The binder covers a largely helical surface on its target, a NIPSNAP family containing protein from Mycobacteriales. Acidic and basic side chains lie there among aromatic and aliphatic ones, with a few loop residues alongside. Every structure and binding effect described here is computed, and none has been measured.

The target sequence is: MYIELYEYTVNEGMWQEWEAFMARAVPYQESRGMRVLGLYWADHDHTRFVWMRQFDNDDQRDRVYSAVYDSEFWVQNMLPEVRRLAVTGSSRTTRLDPFPETTASKTGNREGAESETV

The binder is a nanobody, and its starting sequence is: EVQLLESGGGEVQPGGSLRLSCAASGFTFSFYAMSWYRQAPGKQREWVSTISRSGITGYAESVKGRFTISRDNAKNTLYLQMSSLRAEDTAVYYCATEFFDDPITPGEKFIDYWGQGTLVTVKP

Computed backbone of the complex, before any changes:
């Protein structure tokens, strides 16, 4: 299991259209097996968009990517909107591998000075 | 090193045809969707066409029915067959990798790559 973190710069004045586009794109992507973990704006600004997707392994990722991006709906309808709304060449992908599993599944935050319950 | 090299541009009369090629190297070409873009003097760069890894194609409305994108994965080459050319098709044409098709290679990062362009001039 790993997470891909994707970043884009959204064109000046297009952030509301980008939100509307993602509201259409995410259900389509999830219908093809993509697990979307969250959508965010960085740095209190509607310029840098960040989102994260989870994959079981590289084979599962390739099947999901093919089902979504190797489709007529994506190529004809969605990809042109990405081109119109996002800055070309602004994308970045980061692979995130989890910490050892025992910390990820047990507790959320350490409440620190308040309590040490676990 | 990723390289994209366009060729096949030139001057043509209205209604004529040209075939553009883009030779790719430095990455696994068959893993990427590929696009053509164009930029006329004094204008913004615009999307022309995309072809997915498996050969699914998309076109801008201004070129539908006149342009055909194709790829040859064995030769690492992207093509654009242009026909019924018009004066408004005059531009520098660029090939590019598409961001949404990440490579399979784990841990590798790709930056969007663009070729240097090939000039197409349709005479008035």
């Amino acid at each position: 299991m790993y997470i891909e973190l994707y970043e884009y710069t959204v064109n000046e004045g297009m952030w509301q259209e980008w939100e509307a586009f993602m509201a259409r794109a995410v259900p389509y992507q999830e219908s093809r097996g993509m697990r979307v973990l969250g959508l965010y704006w960085a740095d209190h600004d509607h310029t840098r968009f960040v989102w994260m997707r989870q994959f079981d392994n590289d084979d599962q990722r390739d099947r999901v990517y093919s089902a979504v991006y190797d489709s007529e709906f994506w190529v004809q309808n969605m990809l042109p909107e990405v081109r119109r709304l996002a800055v070309t060449g602004s994308s970045r992908t980061t692979r995130l591998d989890p910490f050892p599993e025992t910390t990820a599944s047990k507790t959320g935050n350490r409440e620190g000075a308040e309590s040490e319950t676990v | 090193e990723v390289q994209l090299l366009e060729s096949g541009g030139g001057e043509v009369q209205p209604g004529g045809s040209l075939r553009l090629s883009c030779a790719a190297s430095g990455f696994t070409f068959s893993f990427y969707a590929m696009s053509w873009y164009r930029q006329a003097p004094g204008k913004q760069r615009e999307w022309v066409s995309t072809i997915s890894r498996s050969g699914i194609t998309g076109y801008a409305e201004s070129v539908k029915g006149r342009f055909t994108i194709s790829r040859d994965n064995a030769k690492n080459t992207l093509y654009l067959q242009m026909s019924s050319l018009r004066a408004e098709d005059t531009a520098v044409y660029y090939c590019a990798t598409e961001f949404f098709d990440d490579p399979i290679t784990p841990g590798e990062k790709f930056i969007d790559y663009w070729g240097q362009g090939t000039l197409v001039t349709v005479k008035p």

Residues are numbered sequentially along each chain, not by an antibody scheme. In the starting model, the binder's CDR2 loop lies against the target from Asp62 to Leu79, while CDR3 and the framework meet around target Arg83. Each step makes replacements in the reference, meaning the best design so far, which is initially the starting sequence.

Step 1 is Ser54→Ile in CDR2, where the serine hydrogen-bonds to target Asp70. Judged against the reference, the replacement confers greatly diminished predicted binding. The variant cannot be placed reliably on the target. Isoleucine has no hydroxyl to offer a carboxylate, and its branched side chain probably crowds the site.

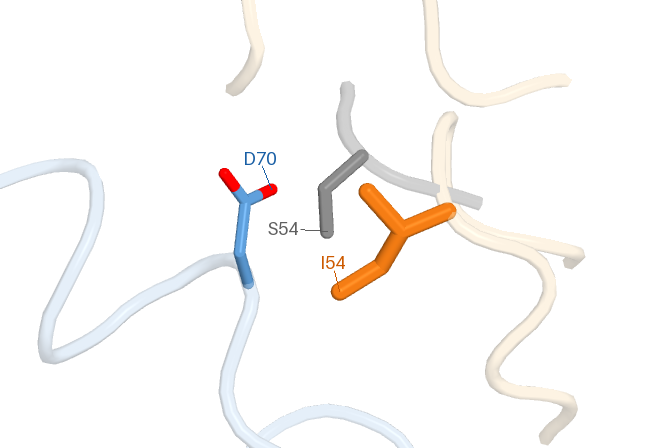
Ser54→Ile beside target Asp70, with the old side chain in gray, the new one in orange and the target in blue. Here and below, any dashes link polar atoms that lie close in one sampled model; a bond that most other predictions lack is treated as absent in the text.

Step 2 is Glu98→Asp in CDR3. The glutamate rests against target Arg83 and forms a salt bridge with it. The modelled complex bearing aspartate is likely much tighter, and this variant becomes the reference. The salt bridge survives while the binder shifts, giving up the packing of its Tyr37, Ser52 and Phe100 against target Arg83, Asp70 and Trp74, respectively. Holding the same charge on a shorter side chain may let the binder settle better, though the contacts alone do not explain the gain.

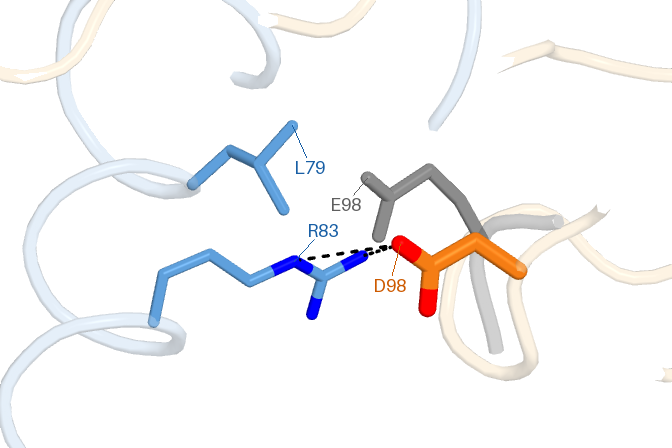
Glu98→Asp with target Leu79 and Arg83.

In step 3 the binder is altered by Ser54→Tyr, again replacing a hydrogen-bond partner of target Asp70. Its predicted grip is thereby loosened severely, and no dependable binding arrangement emerges. Tyrosine has a hydroxyl, but at the far end of a large ring. Together with the isoleucine result, this suggests that the site needs a small side chain.

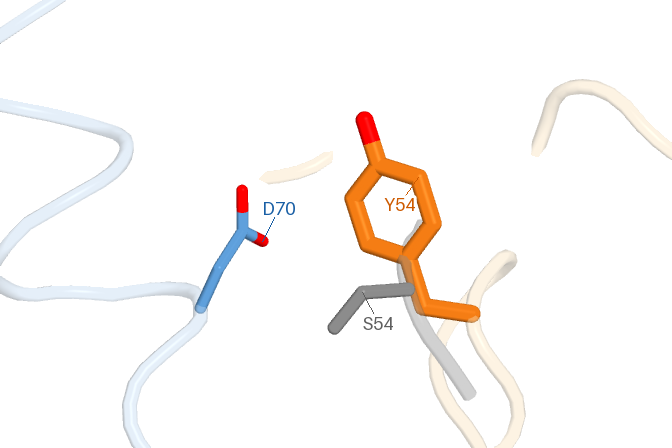
Ser54→Tyr with target Asp70.

Step 4 pairs Thr50→Trp in CDR2 with Phe100→Val in CDR3. The threonine lies against target Leu79, and the phenylalanine against target Tyr8, Val82 and Arg83. The pair is expected to weaken the complex greatly. The binder's position becomes uncertain. Tryptophan may be too large, or valine too short to stand in for the ring, and the two effects cannot be separated.

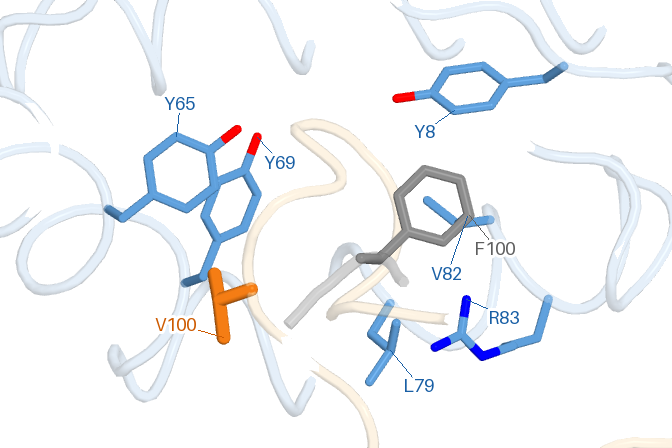
Phe100→Val, laid onto the earlier pose, with target Tyr8, Val82 and Arg83.

Step 5 combines Phe100→Leu with Asp102→Ser in CDR3. The ring contacts target Tyr8, Val82 and Arg83, while the aspartate only grazes target Arg61 and Tyr65. The binder ends up binding better in the prediction, and both replacements join the reference. Leucine brushes target Tyr8, Tyr65, Tyr69, Leu79 and Arg83, and serine lightly meets target Arg61. The backbone of binder Ser54 also gains a hydrogen bond to target Asp70. A more adaptable hydrophobic side chain could help, as could less negative charge near an acidic surface, but neither replacement can be credited alone.

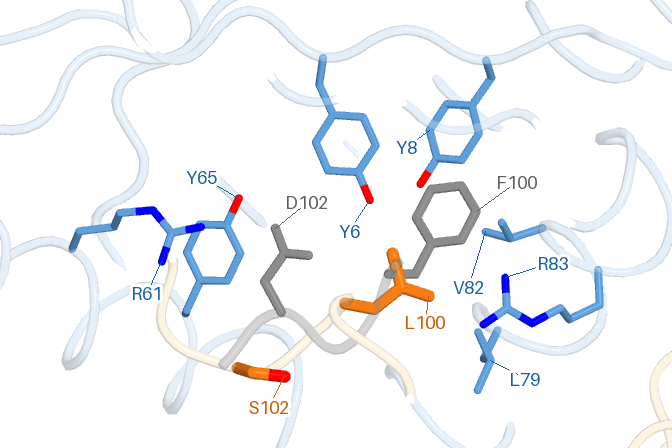
Phe100→Leu and Asp102→Ser among target Tyr8, Arg61, Tyr65, Leu79 and Arg83.

Step 6 is Asp98→Tyr, at the salt bridge to target Arg83. Compared with the reference, it confers far weaker computed binding, with no trustworthy placement of the binder. Both acids tried here pair with the arginine, so exchanging the charge for a bulky neutral ring is the likely cause.

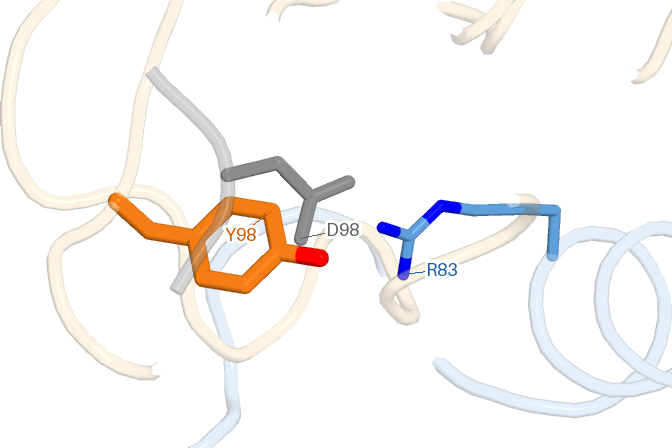
Asp98→Tyr, laid onto the earlier pose, with target Arg83.

Step 7 joins Ile56→Ser in CDR2 to Pro103→Gly in CDR3. The isoleucine spreads over target Ser71, Glu72, Val75 and Gln76, and the proline skims target Arg61 and Asp62. The resulting complex is predicted to be much looser. The new serine retains only the contact with target Val75. Binder Ser52 and Ser54 lose their hydrogen bonds to target Asp70, which instead forms a salt bridge with binder Arg53. The isoleucine may brace CDR2, although glycine could also make CDR3 too flexible.

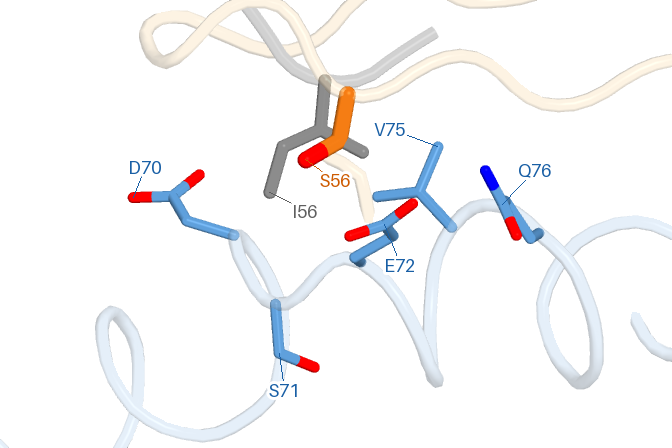
Ile56→Ser with target Asp70, Ser71, Glu72, Val75 and Gln76.

Step 8 alters the binder by Ser52→Lys in CDR2 and Asp101→Met in CDR3. The serine hydrogen-bonds to target Asp70, and the aspartate sits against target Tyr69, close to the like charge of that same Asp70. The modelled grip is loosened. Methionine keeps the contact with target Tyr69, while lysine reaches that residue's backbone and target Val75. Hydrogen bonds disappear between binder Ser54 and target Asp70, and between binder Thr57 and target Gln76. Disturbing CDR2 plausibly costs more than relieving the repulsion returns.

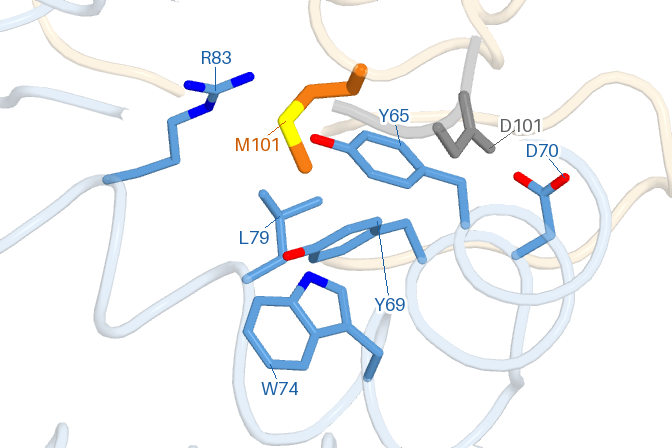
Asp101→Met with target Tyr65, Tyr69 and Asp70.

Step 9 makes Asp101→Gly and Ile104→Val in CDR3. The aspartate lies on target Tyr69 near Asp70, and the isoleucine leans on target Arg61. These replacements are expected to leave the strength of the complex about unchanged, so neither is carried forward. Glycine makes only glancing contact with target Tyr65 and Tyr69. Valine meets target Asp58 and Arg61, its backbone hydrogen-bonds to target Asp62, and binder Leu100 gains packing against target Tyr6. These gains may offset the packing lost at binder position 101.

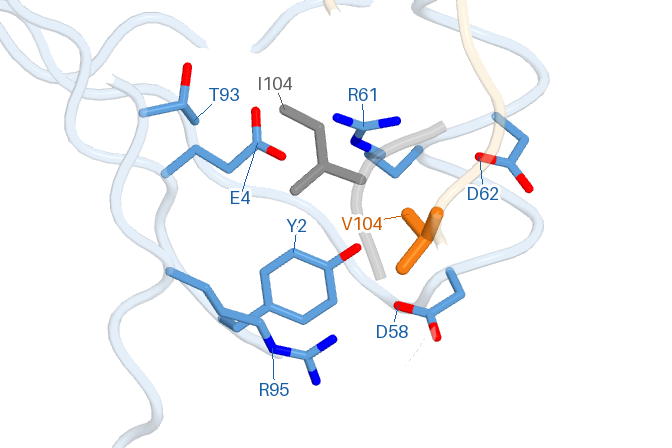
Ile104→Val with target Asp58, Arg61 and Asp62.

Step 10 is Phe99→Trp, at a CDR3 residue with no lasting target contact in the reference. The binder ends up with about the same predicted affinity, and phenylalanine stays. Tryptophan just reaches target Tyr65, so the larger ring probably buries little extra surface.

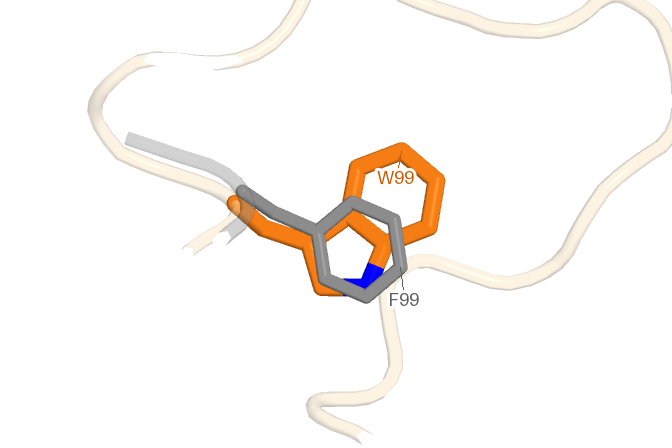
Phe99→Trp, with no target residue close enough to be drawn.

Step 11 is Leu100→Tyr, where leucine lightly contacts target Tyr8, Tyr65, Tyr69, Leu79 and Arg83. Judged against the reference, it confers essentially no change in computed binding, and leucine is kept. Tyrosine settles against target Tyr69. The site evidently has room for a ring, which cautions against attributing the gain in step 5 simply to removing one.

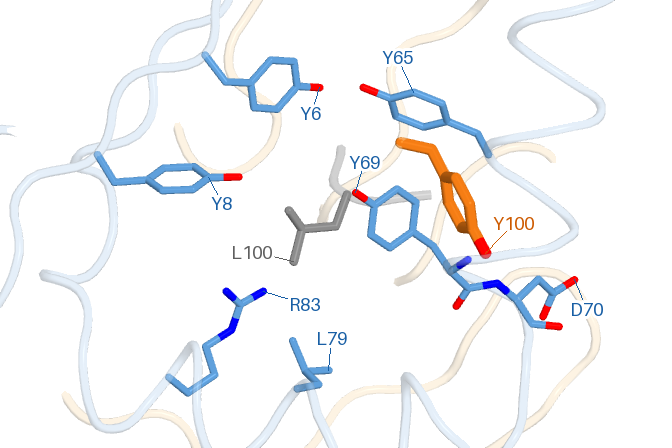
Leu100→Tyr among target Tyr8, Tyr65, Tyr69, Leu79 and Arg83.

Step 12 is Ile104→Glu, replacing a side chain that rests on target Arg61. The complex bearing glutamate is predicted to be far looser. The binder shifts, and the glutamate finds no stable partner. Although an arginine neighbor might seem to invite an acid, target Asp58 and Asp62 lie nearby and may repel it. Nonpolar isoleucine and valine would both avoid that penalty.

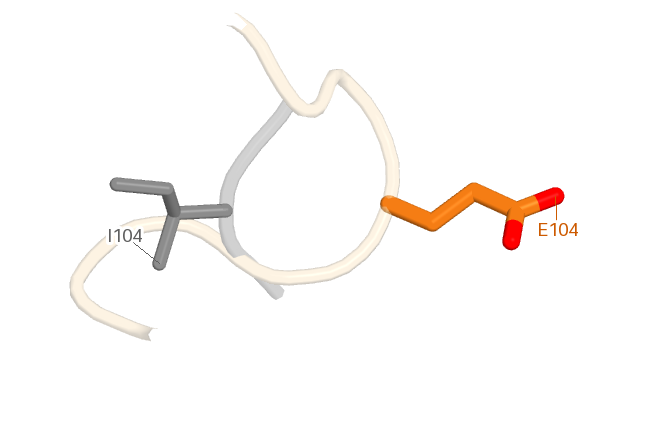
Ile104→Glu, with the old binder laid onto the new pose and no target residue near enough to draw.

In step 13 the binder is altered by Pro106→Thr, at a CDR3 proline that contacts target Asp58. Its predicted grip is thereby tightened, and the variant becomes the reference. The new threonine makes no persistent contact itself. However, neighboring binder Thr105 now lies against target Asp58 and Asp59, and its backbone hydrogen-bonds to target Asp62. Proline restricts the backbone, so removing it probably lets the adjacent residue reach the helix.

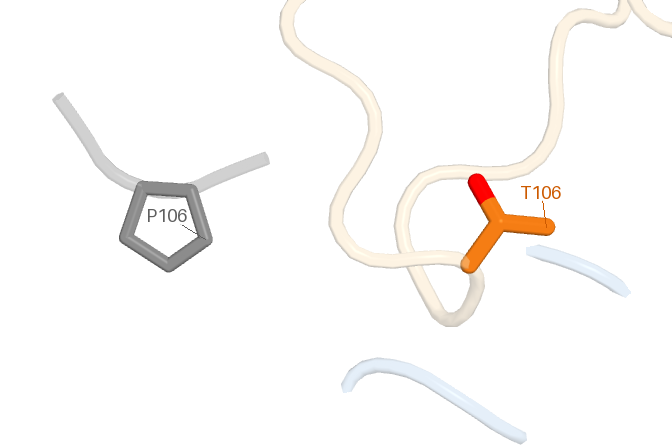
Pro106→Thr, with the old binder laid onto the new pose and no target residue within drawing range.

Step 14 is Thr50→Ser, where threonine sits against target Leu79. The replacement is expected to weaken the complex. Serine scarcely reaches the leucine. Binder Ser52 gains contact with target Asp70, and binder Arg53 with target Asp62 and Ser66. Meanwhile, binder Ile104 loses a backbone hydrogen bond to target Asp62, and binder Thr105 comes away from target Asp58 and Asp59. Threonine's methyl group seems to supply packing that also helps seat the binder.

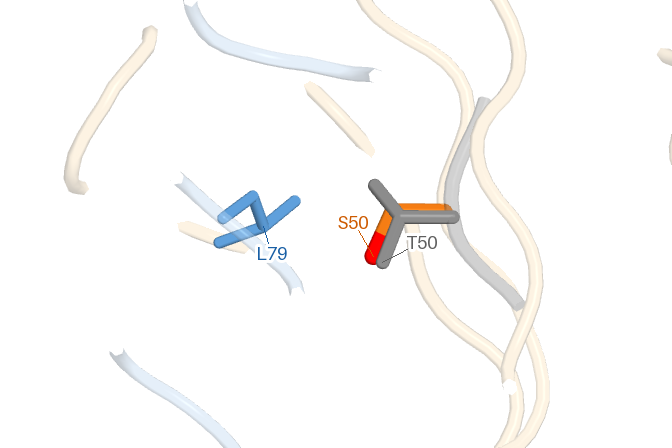
Thr50→Ser with target Leu79.

Step 15 is Ser52→Arg, replacing a hydrogen-bond donor to target Asp70. The binder ends up binding much worse in the prediction. Arginine forms a salt bridge with target Asp70, contacts target Tyr69 and Val75, and hydrogen-bonds to the tyrosine's backbone. Binder Leu100 also gains contact with target Ser91, and binder Asp101 pairs with target Arg83. Yet, as in the lysine variant, binder Ser54 and Thr57 lose their hydrogen bonds to target Asp70 and Gln76. A long side chain here apparently disrupts a close fit that new salt bridges cannot replace.

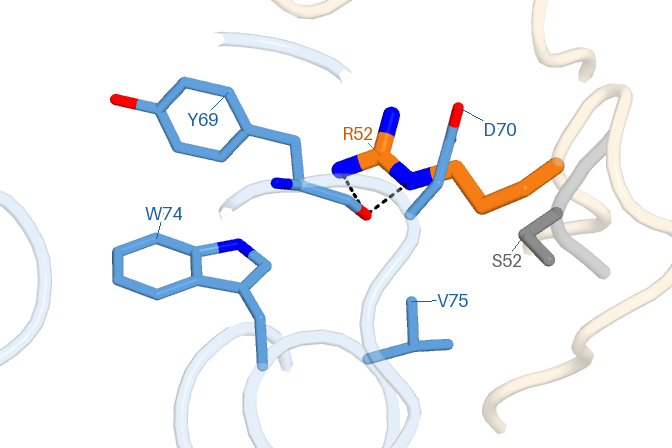
Ser52→Arg with target Tyr69, Asp70, Trp74 and Val75.

Step 16 is Ile56→Leu, where isoleucine covers target Ser71, Glu72 and Val75. Against the reference, it confers no appreciable change in modelled binding, and isoleucine stays. Leucine covers the same residues, though the backbone of binder Thr57 loses its hydrogen bond to target Gln76. Nonpolar bulk seems to matter more here than exact branching.

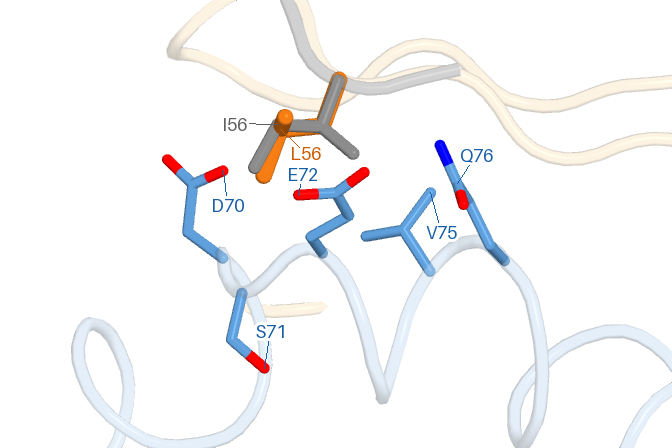
Ile56→Leu with target Ser71, Glu72, Val75 and Gln76.

The best design overall is the reference from step 13, carrying Glu98→Asp, Phe100→Leu, Asp102→Ser and Pro106→Thr. It is predicted to bind far better than the start, and its interface is modelled with confidence.

Its sequence is: EVQLLESGGGEVQPGGSLRLSCAASGFTFSFYAMSWYRQAPGKQREWVSTISRSGITGYAESVKGRFTISRDNAKNTLYLQMSSLRAEDTAVYYCATDFLDSPITTGEKFIDYWGQGTLVTVKP

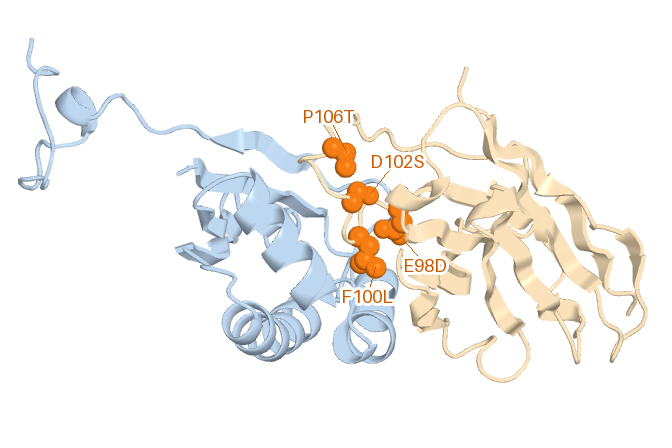
The whole final complex, with the target in pale blue, the binder in pale orange and the side chains that differ from the start as orange spheres.

The predictions favor a binder fitted closely around target Asp70 and Arg83. The aspartate is best served by small hydroxyl side chains at binder positions 52 and 54, and the arginine by an acid at binder position 98, preferably aspartate. Binder Thr50 supplies packing against target Leu79, binder position 56 suits isoleucine or leucine over target Val75, and binder position 100 accepts leucine or tyrosine near target Tyr69. Framework Tyr37, Trp47 and Trp114, which are never varied, together cover target Leu79, Pro80, Arg83 and Thr88.

Along the target helix from Asp58 to Asp62, the predictions favor a nonpolar residue at binder position 104, and threonine over proline at 106, which appears to bring binder Thr105 into contact. They disfavor bulky side chains at binder position 54, long basic ones at 52, trimming 50 to serine, a neutral ring at 98 and an acid at 104.